Mutational analysis of a minibinder against a PadR family regulator

The target is a DNA-binding transcriptional regulator of the PadR family from Actinomycetes. Its site combines a helical surface with neighboring strands and loops, and a 78-residue minibinder faces it with two helices. All structures here are computed, and every effect on binding is a prediction drawn from them, not a measurement.

Target sequence: MEKLGRVGKATLDVLDALANAEEDQHGFALAKQVGRPTGSIYPALSRLEEAGWLESYWAEPAPEGRPRRRLYHLTEEGRQAAHELLSEKRSIAARKSVGKRSVPAFPGLVES

Starting binder sequence: SDDDIEDFFDFAKFMLRRLRRLIPTDPERAKKIIDHLEDIFEGLEAEVKKAGSDRYRRKYRRYKRIFKILIKKYKERQ

This is the structural model for those sequences.
């Protein structure tokens, strides 16, 4: 499994969503869950899979011949690395947000 | 949005170029790239249909044609 270089917000949001998922996730579902366009999600998924953080496979076809779905999940190594990365990012955000204890540490309605 | 669709096409182009390089050198990785591109093209088709733009429909058809050519080359080397 490879280390990631600089990690953008879309990649962090994908990791967070997959780390908390109870089942394997389709790219459209991930995009909707994290509130980002599919054009930012699919590059993140590809980069993570190439680096060995996640794997994907084809789900069984729908009975009426609908397009098959590609499902994604973190590998065991990827899950551990995601926990470490997300914990590190939360620690950095907490230090920057001293005096802003009532607001979320990541994107939304509030800036740093 | 148009910027999101352009980013998606740019990524598809990057992956197509990668597939072209890998077909003769690393067919196992090429197969993984093909699976990803199938998913990417389904996503592009949905975004292009939503946008309703003739320019994006033509771009989609052009990129899909390239993908089909590369799949054929991949299968010929197996």
């Amino acid at each position: 499994m490879e280390k990631l270089g600089r990690v953008g917000k879309a990649t962090l949001d994908v990791l967070d969503a997959l780390a908390n998922a109870e089942e394997d996730q389709h790219g459209f579902a991930l995009a909707k869950q994290v509130g980002r366009p599919t054009g930012s999600i699919y590059p993140a998924l590809s980069r993570l899979e190439e680096a060995g953080w996640l794997e994907s496979y084809w789900a069984e076809p729908a009975p009426e011949g609908r397009p098959r779905r590609r499902l994604y999940h973190l590998t065991e190594e990827g899950r551990q690395a995601a926990h470490e990365l997300l914990s590190e990012k939360r620690s950095i955000a907490a230090r920057k947000s001293v005096g802003k204890r009532s607001v979320p540490a990541f994107p939304g309605l509030v800036e740093s | 949005s148009d910027d999101d669709i352009e980013d998606f096409f740019d990524f598809a182009k990057f992956m197509l170029r990668r597939l072209r390089r890998l077909i003769p050198t690393d067919p196992e990785r090429a197969k993984k790239i093909i699976d990803h591109l199938e998913d990417i093209f389904e996503g592009l088709e949905a975004e292009v249909k939503k946008a309703g733009s003739d320019r994006y429909r033509r771009k989609y058809r052009r990129y899909k044609r390239i993908f089909k050519i590369l799949i054929k080359k991949y299968k010929e080397r197996q």

In the starting model, binder helix 1 lies along the target from P37 to E50, while helix 2 reaches target F28, Y42, W58 and the stretch from P67 to Y72. Mutations always refer to the binder. Each variant is built on the baseline, the best design so far, and compared with it.

Against the starting baseline, D4M/D35Q likely loses on binding. Binder D4 originally rests on target P37, and D35 lies against target W58 and forms a salt bridge with R70. Glutamine cannot keep that charge pairing, but the variant has no reliable pose to confirm this as the cause.

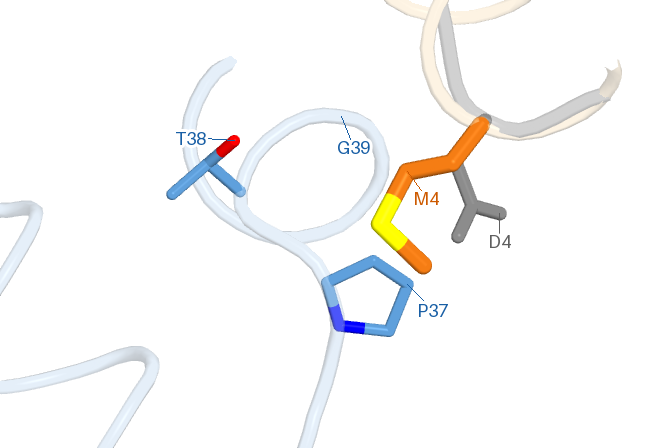
D4M overlaid on the baseline pose near target P37, T38 and G39, with the old side chain gray, the new one orange and target residues blue. Throughout, dashed lines are the polar contacts of just the one model drawn; the discussion ignores those that don't recur across predictions.

With F8N/E38I introduced, predicted affinity falls. Binder F8 covers target T38, G39 and Y42, while E38 touches target W58 and pairs with R68. The variant cannot be placed with confidence, and losing either the ring or the charge could be responsible.

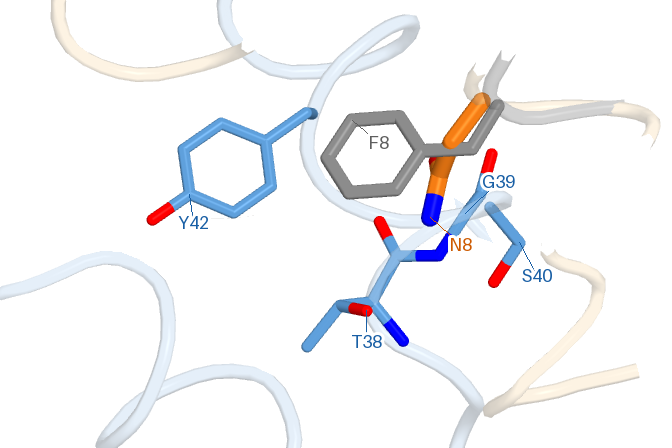
F8N overlaid on the baseline pose, with target T38, G39, S40 and Y42.

The computed verdict on F8N/E38N is reduced binding. The pose is again uncertain. A polar residue in place of isoleucine at binder position 38 does not rescue the pair, which still lacks both the aromatic ring and the acid.

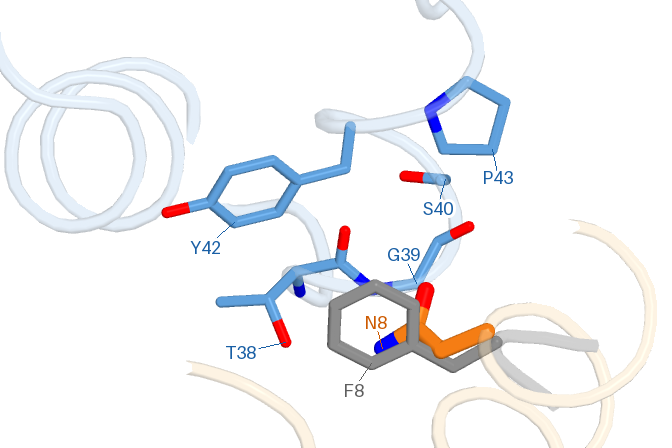
F8N superimposed on the baseline, beside target T38, G39, Y42 and P43.

The complex bearing F11Y/D35K is likely looser than the baseline complex. Binder F11 contacts target Y42, P43 and S46, where tyrosine adds a hydroxyl to accommodate. Lysine at binder position 35 may also repel target R70, although no dependable geometry emerges to test either idea.

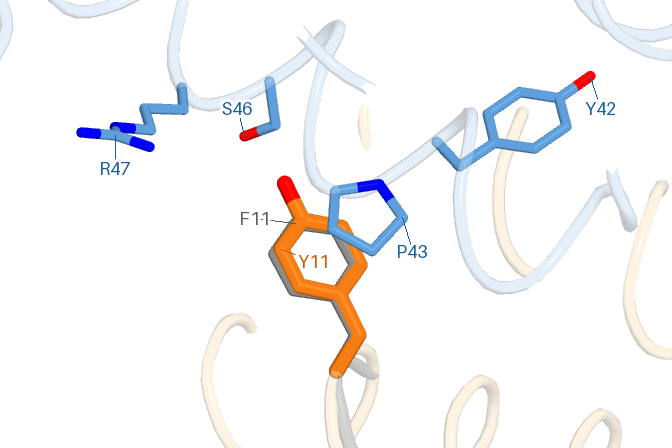
F11Y overlaid on the baseline pose, with target Y42, P43, S46 and R47.

R29F/D39E is predicted to be unfavorable for binding. Binder R29 only grazes target E50, whereas D39 sits against target Y42 and R70 and hydrogen bonds to Y72. The longer glutamate may fit that space poorly, but its contacts are unresolved.

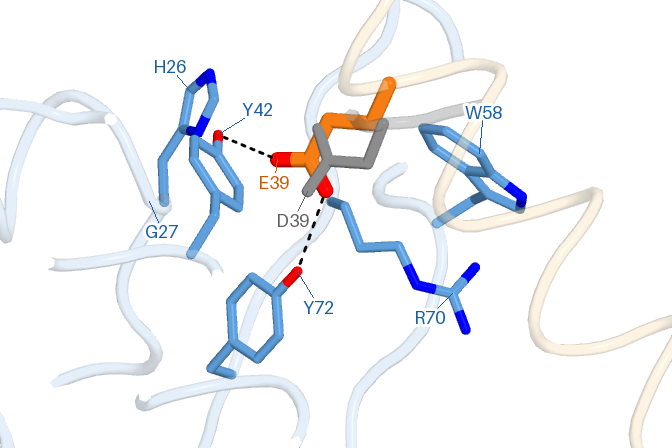
D39E among target H26, Y42, W58, R70 and Y72.

When F8N/M15E is tried, modeled binding drops. The variant gives up the F8 ring and puts a charge at binder position 15, where methionine brushes target S46. It has no settled pose. F8N recurs in weaker predictions, which implicates it without isolating it.

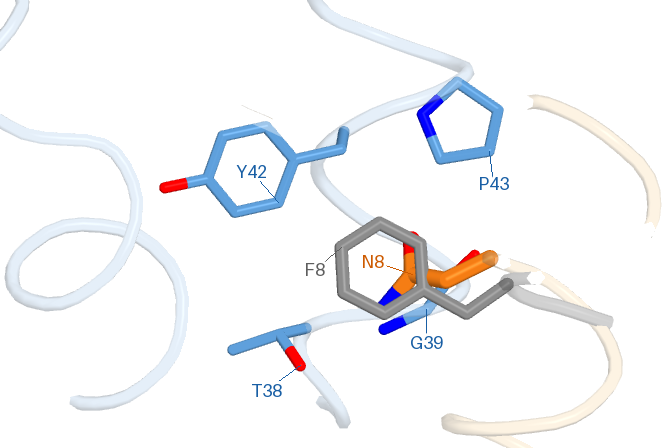
F8N laid onto the baseline pose near target T38, G39, Y42 and P43.

Against the baseline, R18I/R29Y likely loses on binding. Binder R18 forms a salt bridge with target E50, and R29 lies close to the same acid. Removing both positive charges plausibly leaves it without a partner, though the new arrangement is uncertain.

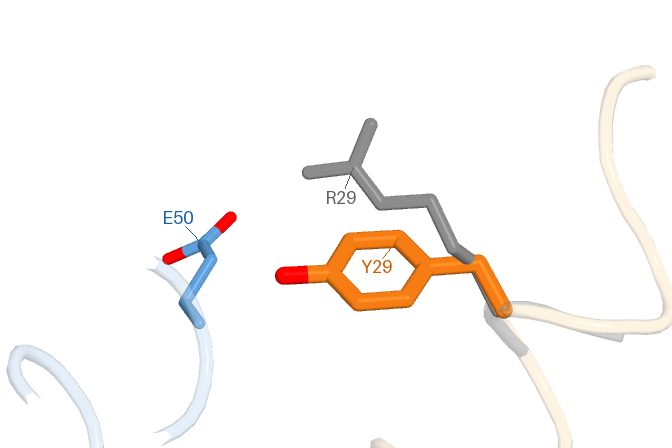
R29Y overlaid on the baseline pose beside target E50.

With R29M/E38Q introduced, computed affinity falls. Glutamine keeps roughly the shape of binder E38 but lacks its charge for target R68, and methionine removes the charge near target E50. Weaker electrostatic attraction is a reasonable inference, with no trustworthy pose to support it.

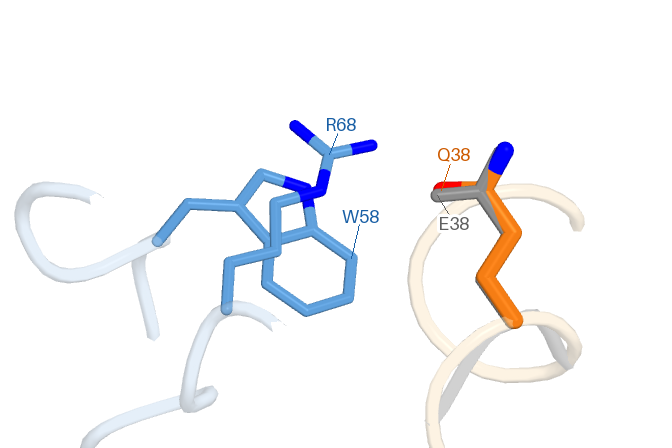
E38Q superimposed on the baseline, with target W58 and R68.

The predicted verdict on E38Y/D39Y is reduced binding. Bulky rings replace the binder acids that face target R68, R70 and Y72. Crowding or lost polar pairing could account for the result, but the new contacts cannot be assigned.

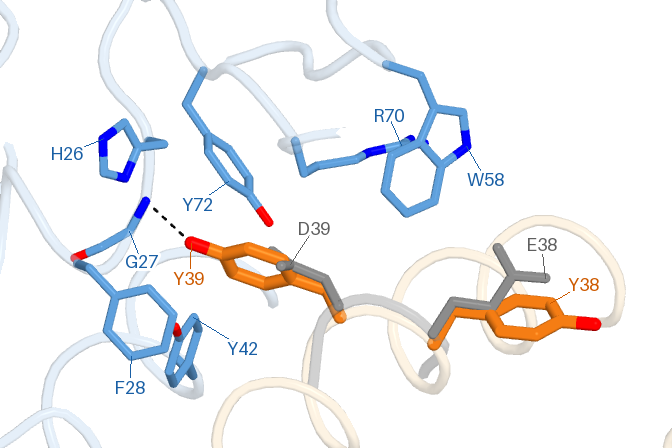
E38Y and D39Y with target H26, F28, Y42, W58, R70 and Y72.

The complex bearing D4N/A46M is likely far tighter than the baseline complex. Binder N4 keeps the contact with target P37 and adds hydrogen bonds to T38 and the backbone of G39. Unlike aspartate, its amide can both donate and accept hydrogen bonds. Binder M46 meets target F28 as alanine does, but offers the ring a larger nonpolar surface. Either mutation may contribute, and both enter the baseline.

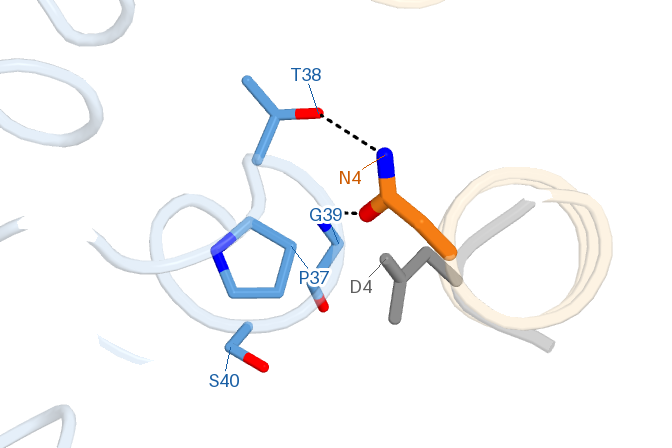
D4N beside target P37, T38, G39 and S40.

F8D/E38I is predicted to be strongly unfavorable for binding. A small charged residue replaces the binder ring that covers target T38, G39 and Y42, and isoleucine cannot pair with target R68. Burying aspartate there would probably be costly, though the variant yields no reliable pose.

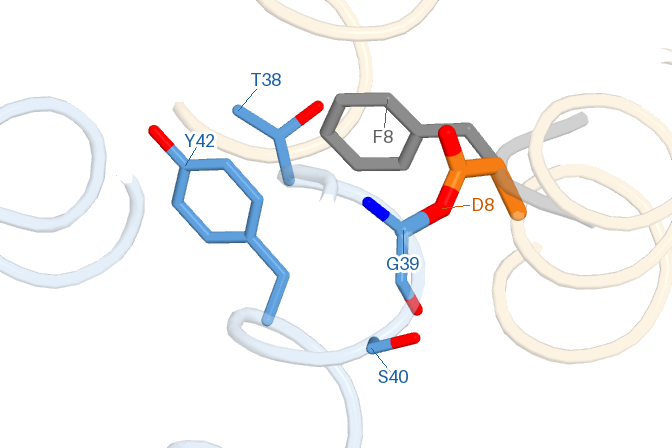
F8D with target T38, G39, S40 and Y42.

When N4T/I40W is tried, modeled binding drops sharply. Threonine may be too short to reproduce the hydrogen bonds of binder N4. Tryptophan may crowd target Y42, which binder I40 only just reaches. The placement is too uncertain to distinguish these explanations.

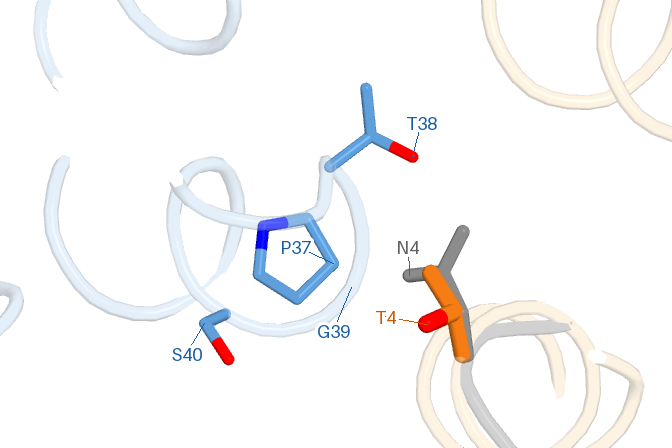
N4T overlaid on the baseline pose, with target P37, T38, G39 and S40.

Against the baseline, H36F/G43V likely wins on binding by a wide margin. Binder H36 hydrogen bonds to target E49, whereas F36 settles among target Y42, L45, S46 and Y72. Binder G43 scarcely reaches the target, but V43 presses against its F28, T38 and Y42, and valine also suits a helix better than glycine does. Nearby, binder D39 gains hydrogen bonds to target H26 and Y42, and binder I40 closes onto Y42. The pair appears to improve nonpolar packing around this tyrosine, and both mutations are carried forward.

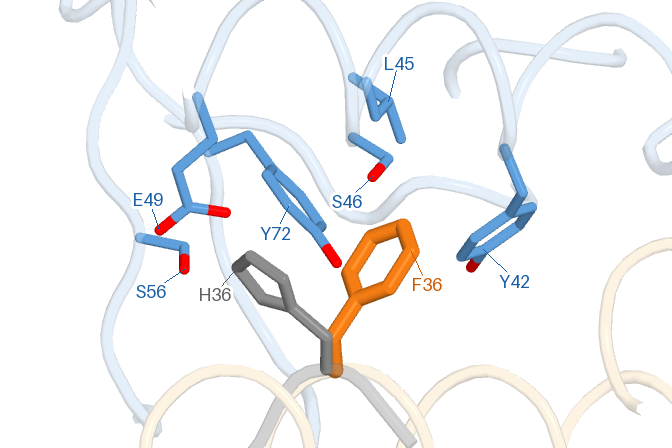
H36F among target Y42, L45, S46, E49 and Y72.

With F11H/E38Q introduced, predicted affinity falls. Binder H11 keeps the contact that F11 makes with target P43 but loses Y42. Binder Q38 stays on target W58 without the salt bridge to R68. Elsewhere, binder E47 stops packing against target T38, and a new contact between binder D7 and target G39 apparently fails to compensate.

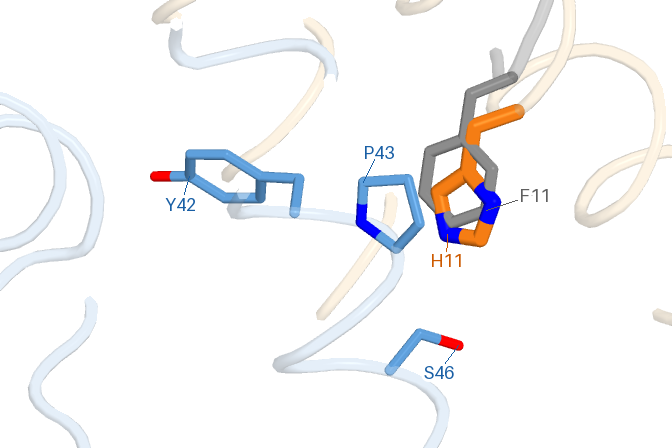
F11H beside target Y42, P43 and S46.

The computed verdict on F8T/D35V is greatly reduced binding. Binder T8 hydrogen bonds to target T38 and the G39 backbone, but gives up the packing of F8 on those residues and Y42. Binder V35 still touches target W58 and R70, without the hydrogen bond and salt bridge that D35 makes to them. Binder D7 gains contact with target G39, while binder V43 and E47 lose packing on target F28 and T38, respectively. The new contacts seem a poor exchange for the old.

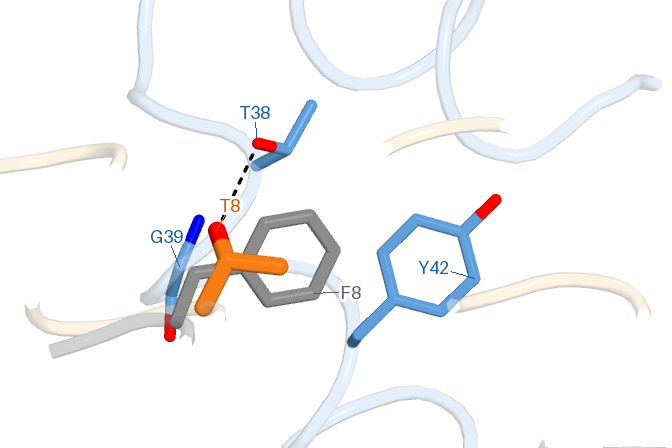
F8T with target T38, G39 and Y42.

The complex bearing E28K/E42Q is likely tighter than the baseline complex. Binder Q42 retains the contact with target P67 and adds a hydrogen bond to the backbone of R68, plausibly because its amide can donate one. Binder position 28 has no stable target contact before or after, although its charge reversal could act indirectly. Both mutations join the baseline.

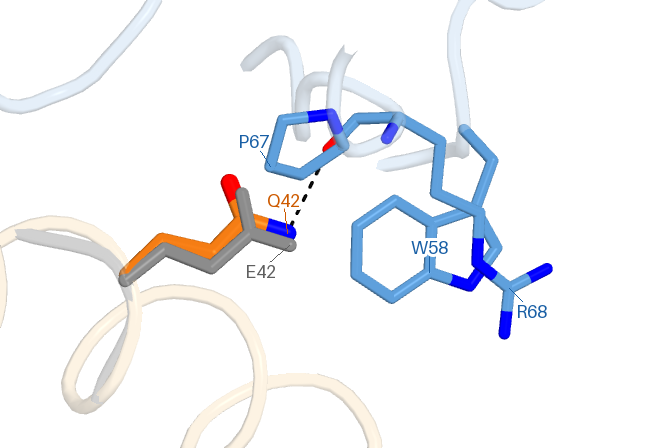
E42Q near target W58, P67 and R68.

F8L/E47H is predicted to be roughly neutral for binding. Binder L8 covers target T38, G39 and Y42 as F8 does, suggesting that nonpolar bulk can stand in for the ring. Binder H47 keeps the hydrogen bond to target T38 but not the packing, and binder F11 gains contact with target S46. The baseline is unchanged.

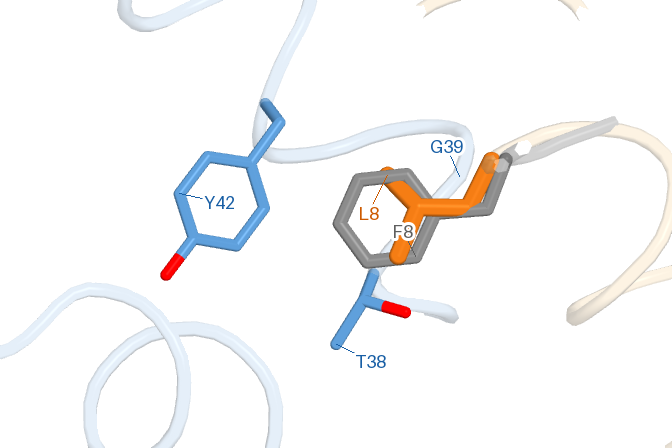
F8L with target T38, G39 and Y42.

When F36G/E47M is tried, modeled binding drops steeply. Glycine at binder position 36 vacates the patch formed by target Y42, L45, S46 and Y72. Binder M47 loses the hydrogen bond to target T38 and hardly reaches it, and binder V43 no longer rests on target T38 or Y42. The missing ring is a probable cause, but its effect cannot be separated from that of E47M.

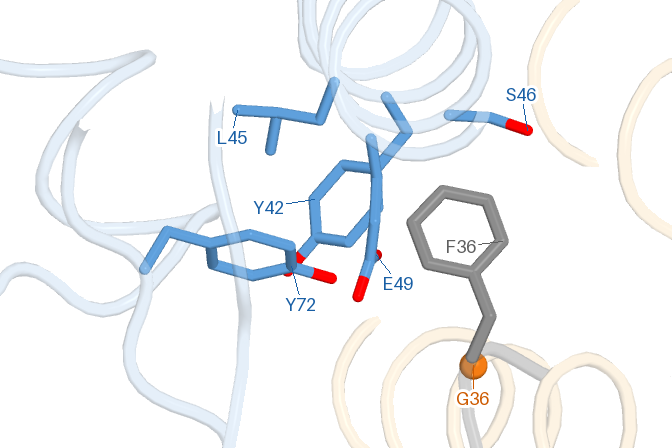
F36G among target Y42, L45, S46, E49 and Y72.

The best design carries D4N/E28K/H36F/E42Q/G43V/A46M. It is predicted to bind far better than the starting design, and its interface is modeled with confidence.

Final binder sequence: SDDNIEDFFDFAKFMLRRLRRLIPTDPKRAKKIIDFLEDIFQVLEMEVKKAGSDRYRRKYRRYKRIFKILIKKYKERQ

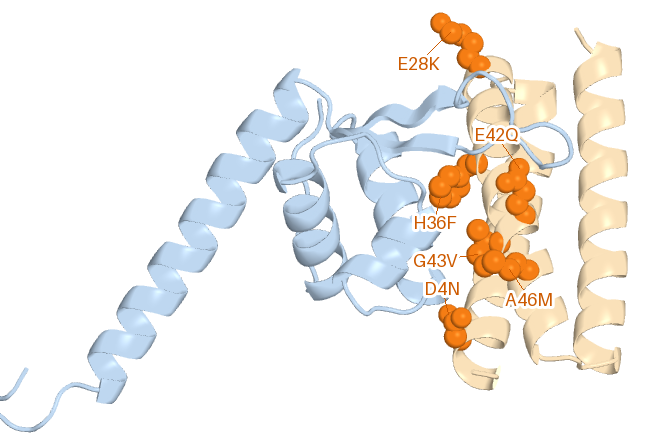
The whole final complex, with the target pale blue, the binder pale orange and side chains that differ from the start as orange spheres.

The predictions favor a nonpolar core around target Y42, built from binder F8, F11, F36, I40 and V43, with V43 and M46 covering target F28. Leucine appears tolerable at binder position 8. Around the core they favor amides at binder positions 4 and 42, which hydrogen bond to the target backbone, and a hydrogen-bonding side chain at position 47 for target T38. Binder D39 supplies a short acid for target H26, Y42 and Y72. Charges are complementary, with binder D35 and E38 opposite target R70 and R68, and binder R18 and R29 opposite target E50.

Because the mutations come in pairs, these individual preferences remain inferences. On that basis, the predictions argue against small polar residues at binder position 8, more polar rings at 11, threonine or methionine at 4, glycine at 36, larger side chains at 39 and 40, and neutralizing or reversing the charges that form the salt bridges.